User: The target is Endonuclease V from the TACK group of archaea: MGDRALRSLRAPEWFSIEKARRAQSLLAKRVITKDMLPEDIKYVGGADIAYAGDKALAAAVVMDFDTMELVDHAIYKCRVIFPYVPTLLSFREAWPVSQAILSLKVKPDVVLIDGQGLAHPYRLGLASHVGVVLDIPTIGVAKKKLCGIIGKYKDHWAPIMDRGEVIGAALITRKGANPIFVSIGHKVSLERAIEIVLKSCRGHKLPEPIRAAHNMATRAARRGIWHQSS

The starting binder is an 83-residue minibinder: MEELVRNIDVDYAVLVLQYSPEAYEFNPELKKIVDEALEAYKKGDKEKFKEALRRLFKKIKKPKALKYFVRFMRVLNDTPEDT

Computed backbone of the complex, before any changes:
């Protein structure tokens, strides 16, 4: 019922994959790949989304960057009405993830988002989509590579290459573990994104803001807590 | 906001509304306004669509929803196609 029901949803009459691709292209042109963060960041955010049946629960958190202590969080619950379309998933998820982030009372300097940023066939994964629309710095953190080829490792990371372009990094965050995949979302350089992700890890493969957001989203989804407007 | 609505590409505005129906579909007043907008869009009546959009933005009581709509539509409207 859950994920299968979501995959079988039909697009509304006025839906156009072609228009969605044009919008995706326009959003991608707005991604800023320069580091626009202050030298010393104080707060790092995390965001993730989970599903229960036809409902989605997005969670956003804020962590103290030095200690990784939880400072703030928000959950946004909604019904999933729009169907899954490969490489357009951000159009379904950007709304609830954005609403969770906008509900935070403490403003993070940068938000780590579970998903891709530029490391995407159309250069607009969820992290870039949310970053551009909200006009905030974002970093994509994913457990699996979506596209591109992993280059040669230097120390803890290797570039992800696609059509002669560096689109992200394969990053080893725990000795002996498979890498995670980091990409620019918006308003952060790749070098700075790697640094922030590494400094946000505390012995686990995934950085603490992503782990906290994931746990909150999945716990809320498992308990059947449903949408409340904010 | 009036500048955005005056210059909006109605195709992109419809697309943005379709990706976030939760903001309006369960509020009968907002749903009625969106239905009027979509009917005008179907008929190619851009001015009637824009009038409905203005009423929608004025009636939305959820500031986070409004912020998302306005910023998304603005990015699409203000980004040049190809050079």
């Amino acid at each position: 019922m859950g994920d299968r029901a979501l995959r079988s949803l039909r697009a509304p009459e006025w839906f156009s994959i072609e228009k969605a691709r044009r919008a995706q292209s326009l959003l991608a042109k707005r991604v800023i790949t320069k580091d626009m963060l202050p030298e010393d960041i104080k707060y790092v955010g995390g965001a993730d989304i989970a599903y229960a049946g036809d409902k989605a629960l997005a969670a956003a958190v804020v962590m103290d960057f030095d200690t990784m202590e939880l400072v703030d969080h928000a959950i946004y619950k909604c019904r999933v009405i729009f169907p899954y379309v490969p490489t357009l998933l951000s159009f379904r998820e950007a709304w609830p993830v954005s609403q969770a982030i906008l509900s935070l009372k403490v403003k993070p300097d940068v938000v780590l988002i579970d998903g891709q940023g530029l490391a995407h066939p159309y250069r607009l994964g969820l992290a870039s989509h949310v970053g551009v629309v909200l006009d905030i710095p974002t970093i994509g953190v994913a457990k699996k590579k979506l596209c591109g080829i992993i280059g040669k490792y230097k120390d803890h990371w290797a570039p992800i290459m696609d059509r002669g372009e560096v689109i992200g990094a394969a990053l080893i965050t725990r000795k002996g573990a498979n890498p995670i995949f980091v990409s620019i979302g918006h308003k952060v350089s790749l070098e700075r994104a790697i640094e922030i992700v590494l400094k946000s890890c505390r012995g686990h493969k995934l950085p603490e803001p992503i782990r906290a957001a994931h746990n909150m989203a999945t716990r809320a989804a498992r308990r059947g807590i449903w949408h409340q407007s904010s | 906001m009036e500048e955005l609505v005056r210059n909006i590409d109605v195709d992109y505005a419809v697309l943005v509304l379709q990706y976030s129906p939760e903001a309006y579909e369960f509020n009968p007043e907002l749903k009625k306004i969106v239905d009027e907008a979509l009917e005008a869009y179907k008929k190619g009546d851009k001015e009637k669509f824009k009038e409905a959009l203005r009423r929608l933005f004025k009636k939305i009581k959820k500031p986070k929803a409004l912020k998302y709509f306005v910023r998304f539509m603005r990015v699409l409207n203000d980004t040049p196609e190809d050079t």

Where do they meet?

Reply: Binder helix 2 lies against the target's K19 to L26 stretch, and the following loop reaches target I81 and W95. Binder helix 5 covers a largely nonpolar surface including target L27, W95 and V133, while the tail meets target R22, K29 and R30. All structures and binding effects here are computed rather than measured, and may be mistaken.

User: Is predicted binding impaired by Y19→L in the binder?

Reply: Not at all; it's enhanced. Tyrosine at this helix 2 position touches target F15, F82 and F91. Leucine keeps the last two and trades F15 for A20, while neighboring binder Q18 gains a hydrogen bond to target K19. A smaller nonpolar side chain seems to fit this aromatic patch better. This mutant becomes the reference, the best design so far, on which further mutations are made.

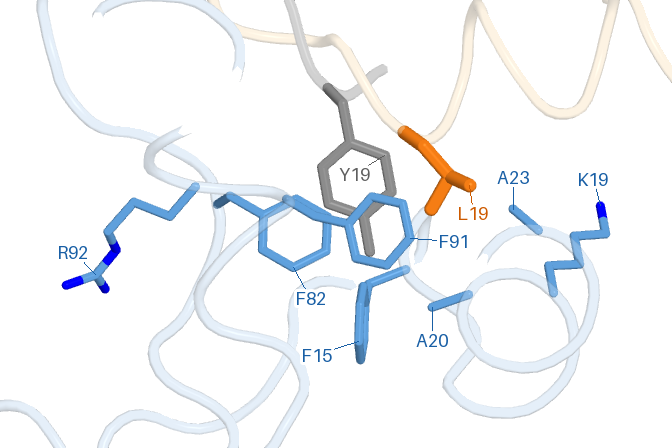
Binder Y19→L, with the old side chain gray, the new one orange, and target residues including A20, F82 and F91 blue. Here and below, any dashes link polar atoms that lie close in one sampled model; only those that persist from model to model count as bonds in the text.

User: Report the expected binding outcome of Y68→D relative to the reference.

Reply: Likely severely impaired. Binder Y68, in helix 5, rests against target W95, S98 and V133. Aspartate gives these up for a hydrogen bond to target Q99, and the binder shifts. A short, charged side chain probably cannot cover the surface that the ring does. Y68 stays.

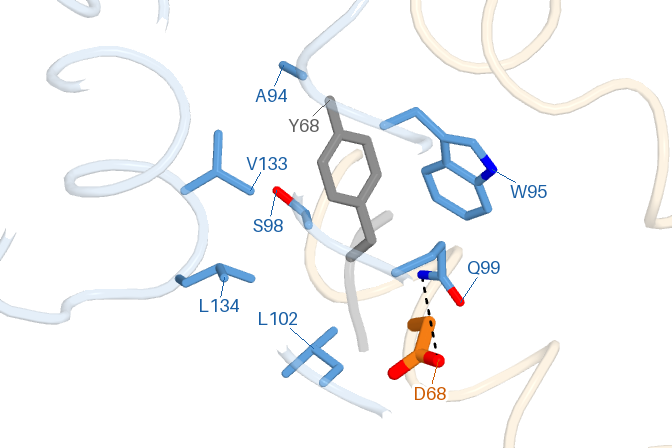
Binder Y68→D with target W95, S98, Q99 and V133.

User: Does the V75→D mutant retain less predicted affinity than the reference?

Reply: Yes, far less. Binder V75, also in helix 5, nestles against target L27, R30 and V132. The mutant has no reliably modelled bound position, so its contacts are unknown. Burying a carboxylate beside two nonpolar side chains plausibly costs more than the nearby arginine can repay. V75 is kept.

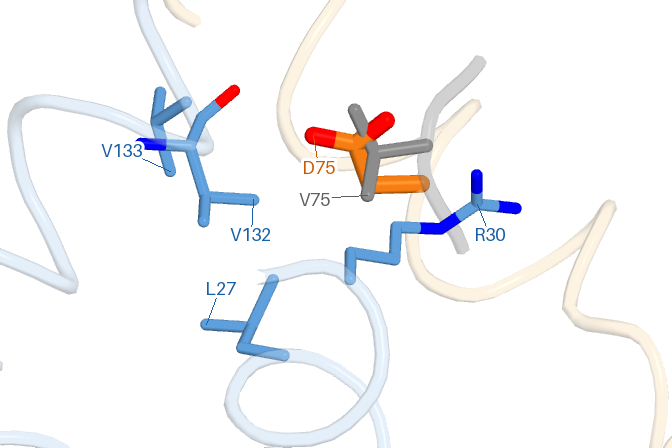
Binder V75→D with target L27, R30 and V132.

User: Suppose P80→L were introduced. What would happen to binding?

Reply: Little change is expected. In the binder's tail, P80 makes a backbone hydrogen bond to target K29, whereas leucine leans on target L26. One interaction may offset the other, and the mutation is not carried forward.

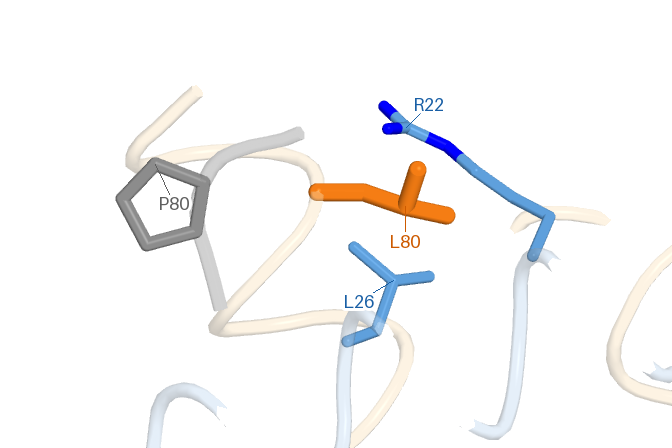
Binder P80→L with target R22 and L26.

User: How would L15→E together with D82→W change the interaction?

Reply: They are predicted to weaken it. Binder L15, in helix 2, touches target K19, R22 and A23. Glutamate still reaches K19 and forms a salt bridge with R22, but loses A23. Binder position 82, in the tail, only grazes target K29 with either residue. Lost nonpolar contact at 15 is a plausible cause, though neither mutation is tested alone. Both are dropped.

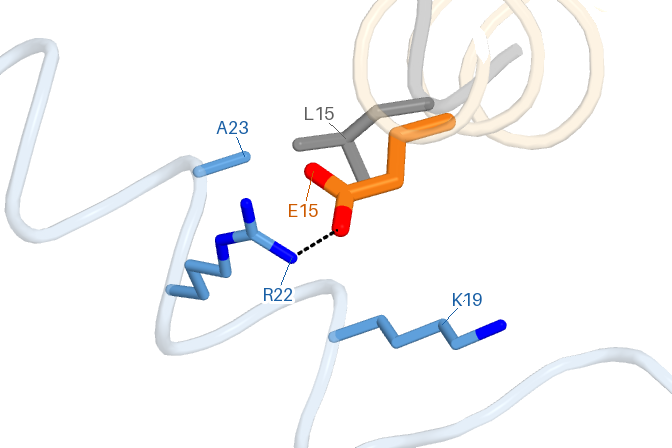
Binder L15→E with target K19, R22 and A23.

User: Is predicted binding impaired by L15→W with L76→S?

Reply: Yes, heavily. Binder L15 meets target K19, R22 and A23, while binder L76, in helix 5, meets target A23, L26 and L27. The mutant cannot be placed on the target with confidence. Tryptophan may crowd the target helix and serine may leave its leucines uncovered, but the effects cannot be separated. The reference stands.

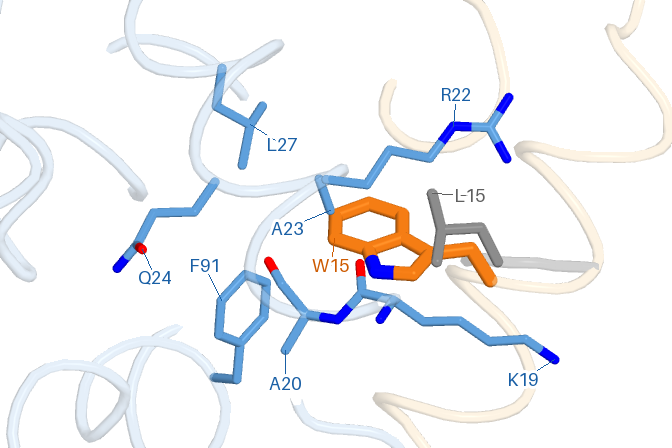
Binder L15→W, laid onto the reference's pose, with target K19, R22 and A23.

User: Report the expected binding outcome of Y68→E with R71→P.

Reply: Likely far poorer than the reference. Binder Y68 covers target W95, S98 and V133. Binder R71 hydrogen-bonds to the backbone of target V133 and forms a salt bridge with target D135. No dependable complex emerges for the mutant. Glutamate puts charge on a mostly nonpolar patch, and proline may distort helix 5, so either could contribute. Neither is kept.

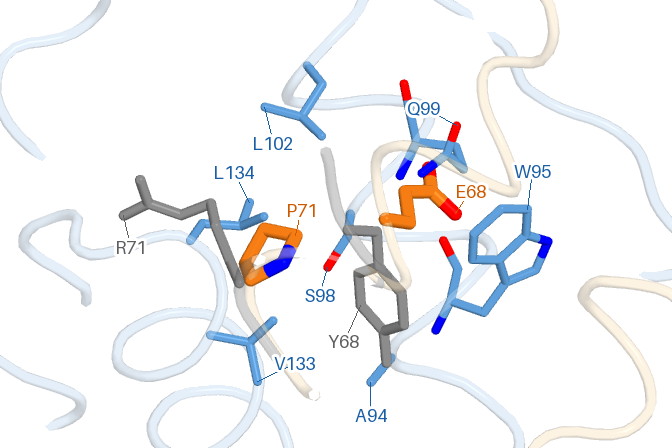
Binder Y68→E and R71→P, laid onto the reference's pose, with target W95, V133 and L134.

User: Does the S20→T mutant retain less predicted affinity than the reference?

Reply: No, it holds more. In the reference, binder S20, in the loop after helix 2, makes no consistent target contact. Threonine settles against target W95, probably because its extra methyl group reaches the indole ring. This mutant is the new reference, carrying Y19→L and S20→T.

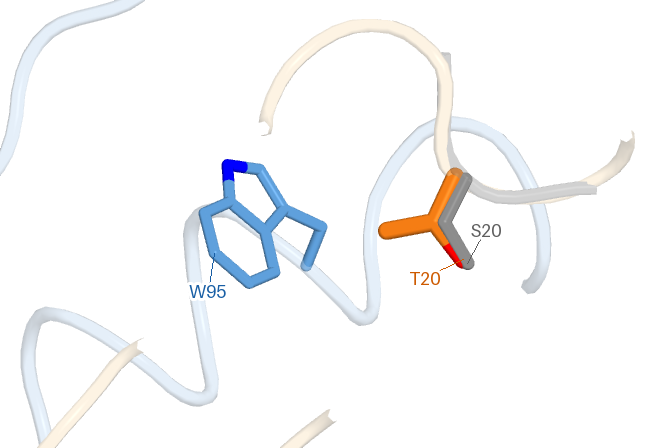
Binder S20→T with target W95.

User: Suppose Y68→D were introduced into this new reference. What would happen?

Reply: Binding is again expected to weaken sharply. Tyrosine here contacts target A94, W95, S98 and V133. Aspartate touches target W95, Q99 and L102 as the binder moves out of position. Threonine at binder position 20 apparently cannot make up for the missing ring, so Y68 remains.

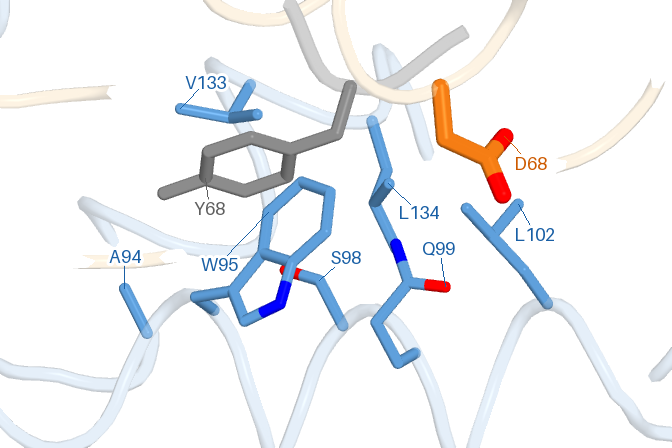
Binder Y68→D with target W95, Q99, L102 and V133.

User: How would Y68→E alone change the interaction?

Reply: It is predicted to weaken it greatly. Where tyrosine spans target A94, W95, S98 and V133, glutamate yields no trustworthy bound arrangement. A longer acid seems no remedy, and this loss occurs even without proline at binder position 71. The reference is unchanged.

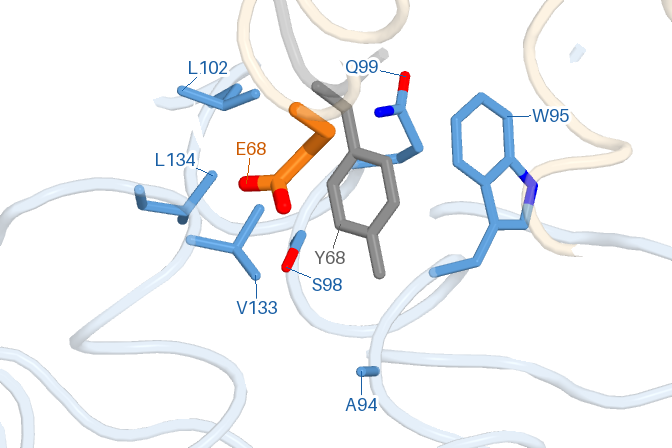
Binder Y68→E, laid onto the reference's pose, with target A94, W95, S98 and V133.

User: Is predicted binding impaired by Y68→M?

Reply: Yes, severely. Methionine reaches the same target residues as tyrosine, so its own contacts do not explain the drop. Elsewhere in helix 5, binder K64 loses its backbone hydrogen bond to target Q99, and binder K67 and V75 lose touch with target L102 and R30, respectively. Being nonpolar seems insufficient here, and a flat, rigid ring may seat the helix better. Y68 stays.

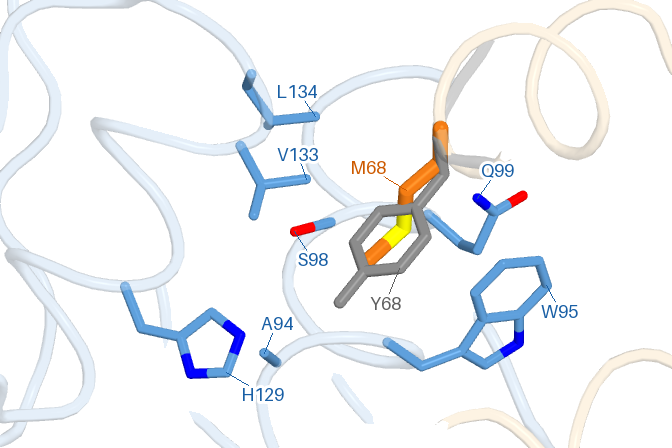
Binder Y68→M with target A94, W95, S98 and V133.

User: Report the expected binding outcome of F26→W with Y68→F.

Reply: Likely comparable to the reference. At binder loop position 26, tryptophan keeps the contacts with target R79 and I81 and adds a hydrogen bond to the R79 backbone. Phenylalanine at binder position 68 keeps all of tyrosine's partners. This suggests the ring matters more than the hydroxyl, although the mutations could offset each other. Neither is adopted.

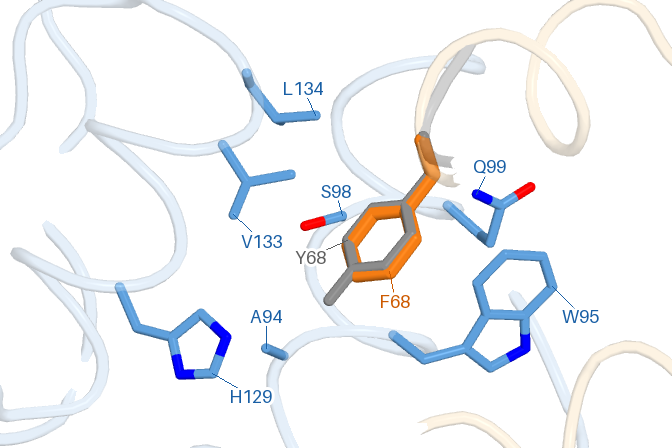
Binder Y68→F with target A94, W95, S98 and V133.

User: Does the L76→G mutant retain less predicted affinity than the reference?

Reply: Yes, much less. Leucine fills the space against target A23, L26 and L27, whereas glycine scarcely reaches L26. Nearby, binder V75 loses target V132, and binder T79 loses target L26 and K29. Glycine probably leaves a gap and may loosen the end of helix 5. L76 is retained.

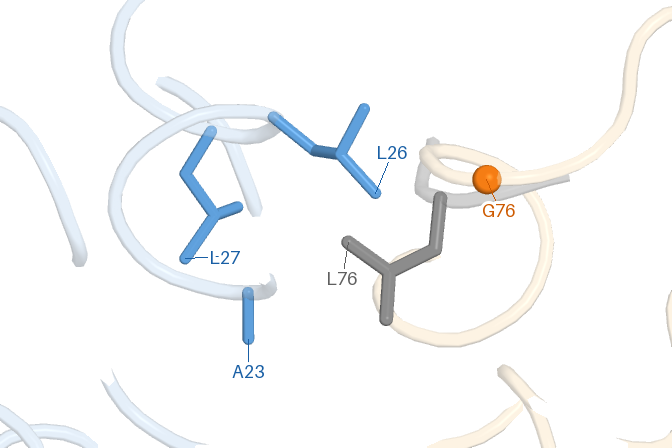
Binder L76→G with target A23, L26 and L27.

User: Suppose L19→R were introduced. What would happen to binding?

Reply: It is expected to weaken greatly. Binder L19 sits against target A20, F82 and F91. Arginine keeps both phenylalanines and hydrogen-bonds to the F91 backbone, but loses A20. The bond from binder Q18 to target K19 also disappears. Like tyrosine, arginine may be too large here, and it probably adds the cost of burying a charge. L19 stays.

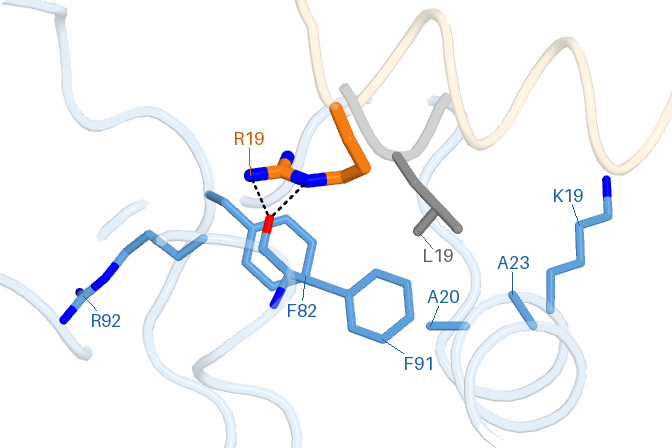
Binder L19→R with target A20, F82 and F91.

User: How would F26→Y change the interaction?

Reply: It likely wouldn't change predicted binding. Both rings lie against target R79 and I81, and the added hydroxyl finds no new partner. This loop position appears to accept different aromatic residues. The reference keeps F26.

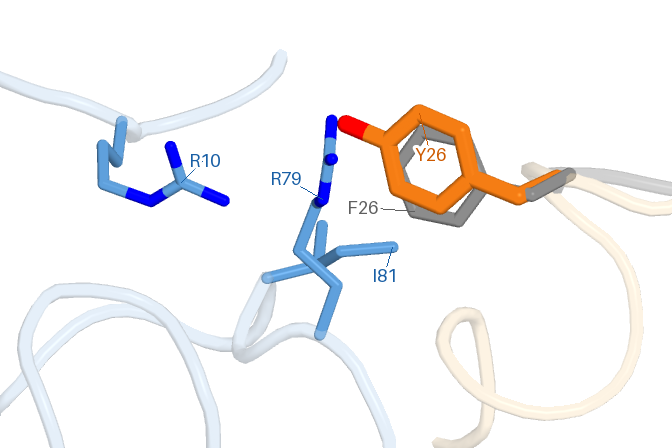
Binder F26→Y with target R79 and I81.

User: Is predicted binding impaired by F57→L?

Reply: No, it's preserved. Binder position 57 lies in helix 4, where neither residue makes lasting contact with the target. That fits a neutral result, and the mutation is not carried forward.

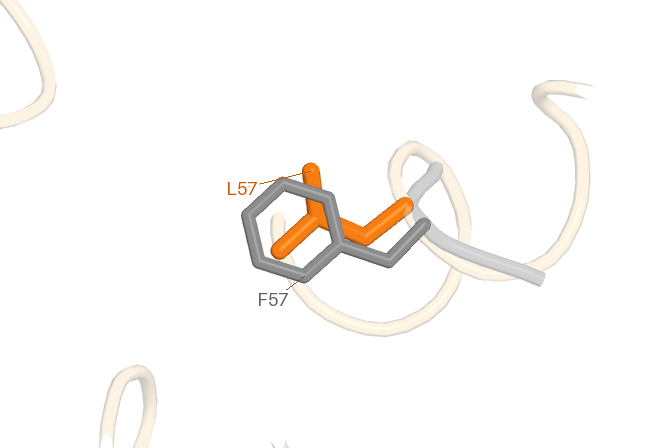
Binder F57→L, with no target residue close enough to be drawn.

User: Report the expected binding outcome of L15→I.

Reply: Likely similar to the reference. Isoleucine stays against target K19 and R22 but loses leucine's contact with target A23. That contact therefore seems dispensable, and a nonpolar side chain along the carbon stems of the lysine and arginine may matter more. The reference keeps L15.

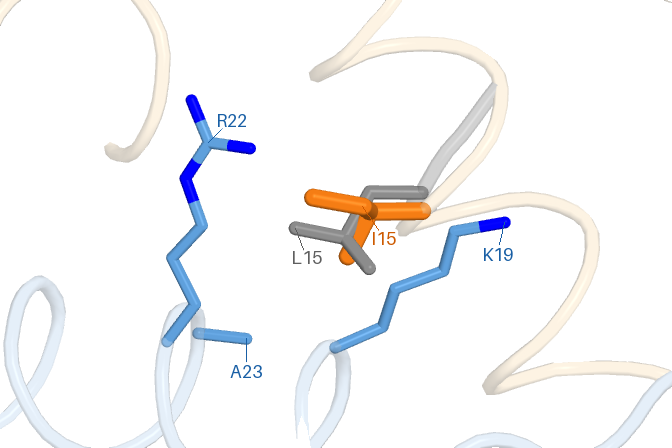
Binder L15→I with target K19, R22 and A23.

User: Does the mutant with Y12→K and F69→I retain less predicted affinity than the reference?

Reply: No, it holds more. Binder Y12, in helix 2, rests on target L26, while lysine only brushes target R22 and L26. Binder position 69, in helix 5, has no stable target contact before or after. The binder's loop contacts also change: P21 gains target F82, and E22 gains target W95 but loses hydrogen bonds to the backbone of target I81 and F82. Binder L19 loses target F82 too. These changes do not clearly explain the gain, and neither mutation can be credited alone. Both enter the reference.

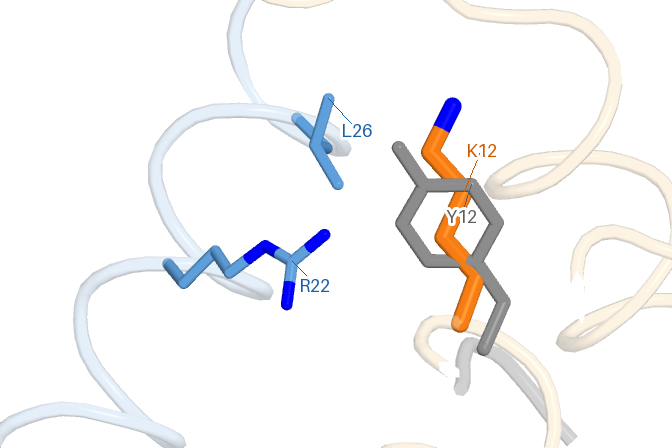
Binder Y12→K with target R22 and L26.

User: Which design ranks best overall?

Reply: The one carrying Y12→K, Y19→L, S20→T and F69→I: MEELVRNIDVDKAVLVLQLTPEAYEFNPELKKIVDEALEAYKKGDKEKFKEALRRLFKKIKKPKALKYIVRFMRVLNDTPEDT

It is predicted to bind far better than the starting binder, and its interface is modelled with confidence.

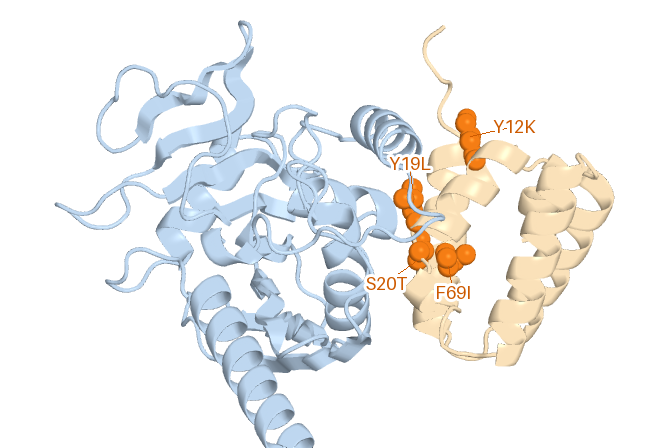
The whole final complex, with the target pale blue, the binder pale orange, and side chains that differ from the start as orange spheres.

User: What does this target want from a binder?

Reply: The predictions favor a nonpolar face on binder helix 5, with an aromatic ring at 68 against target W95, S98 and V133, valine at 75 against target L27 and V132, and leucine at 76 against target L26 and L27. In helix 2 and its following loop, they favor leucine or isoleucine at 15, leucine at 19 beside target A20 and F91, and threonine at 20 on target W95. Binder position 26 tolerates different aromatic rings, and binder K12 and I69 are favored as a pair.

They argue against arginine at binder position 19, acids at 68 or 75, methionine at 68 and glycine at 76. In these models, a new hydrogen bond or salt bridge does not make up for placing charge where a nonpolar side chain or aromatic ring fits.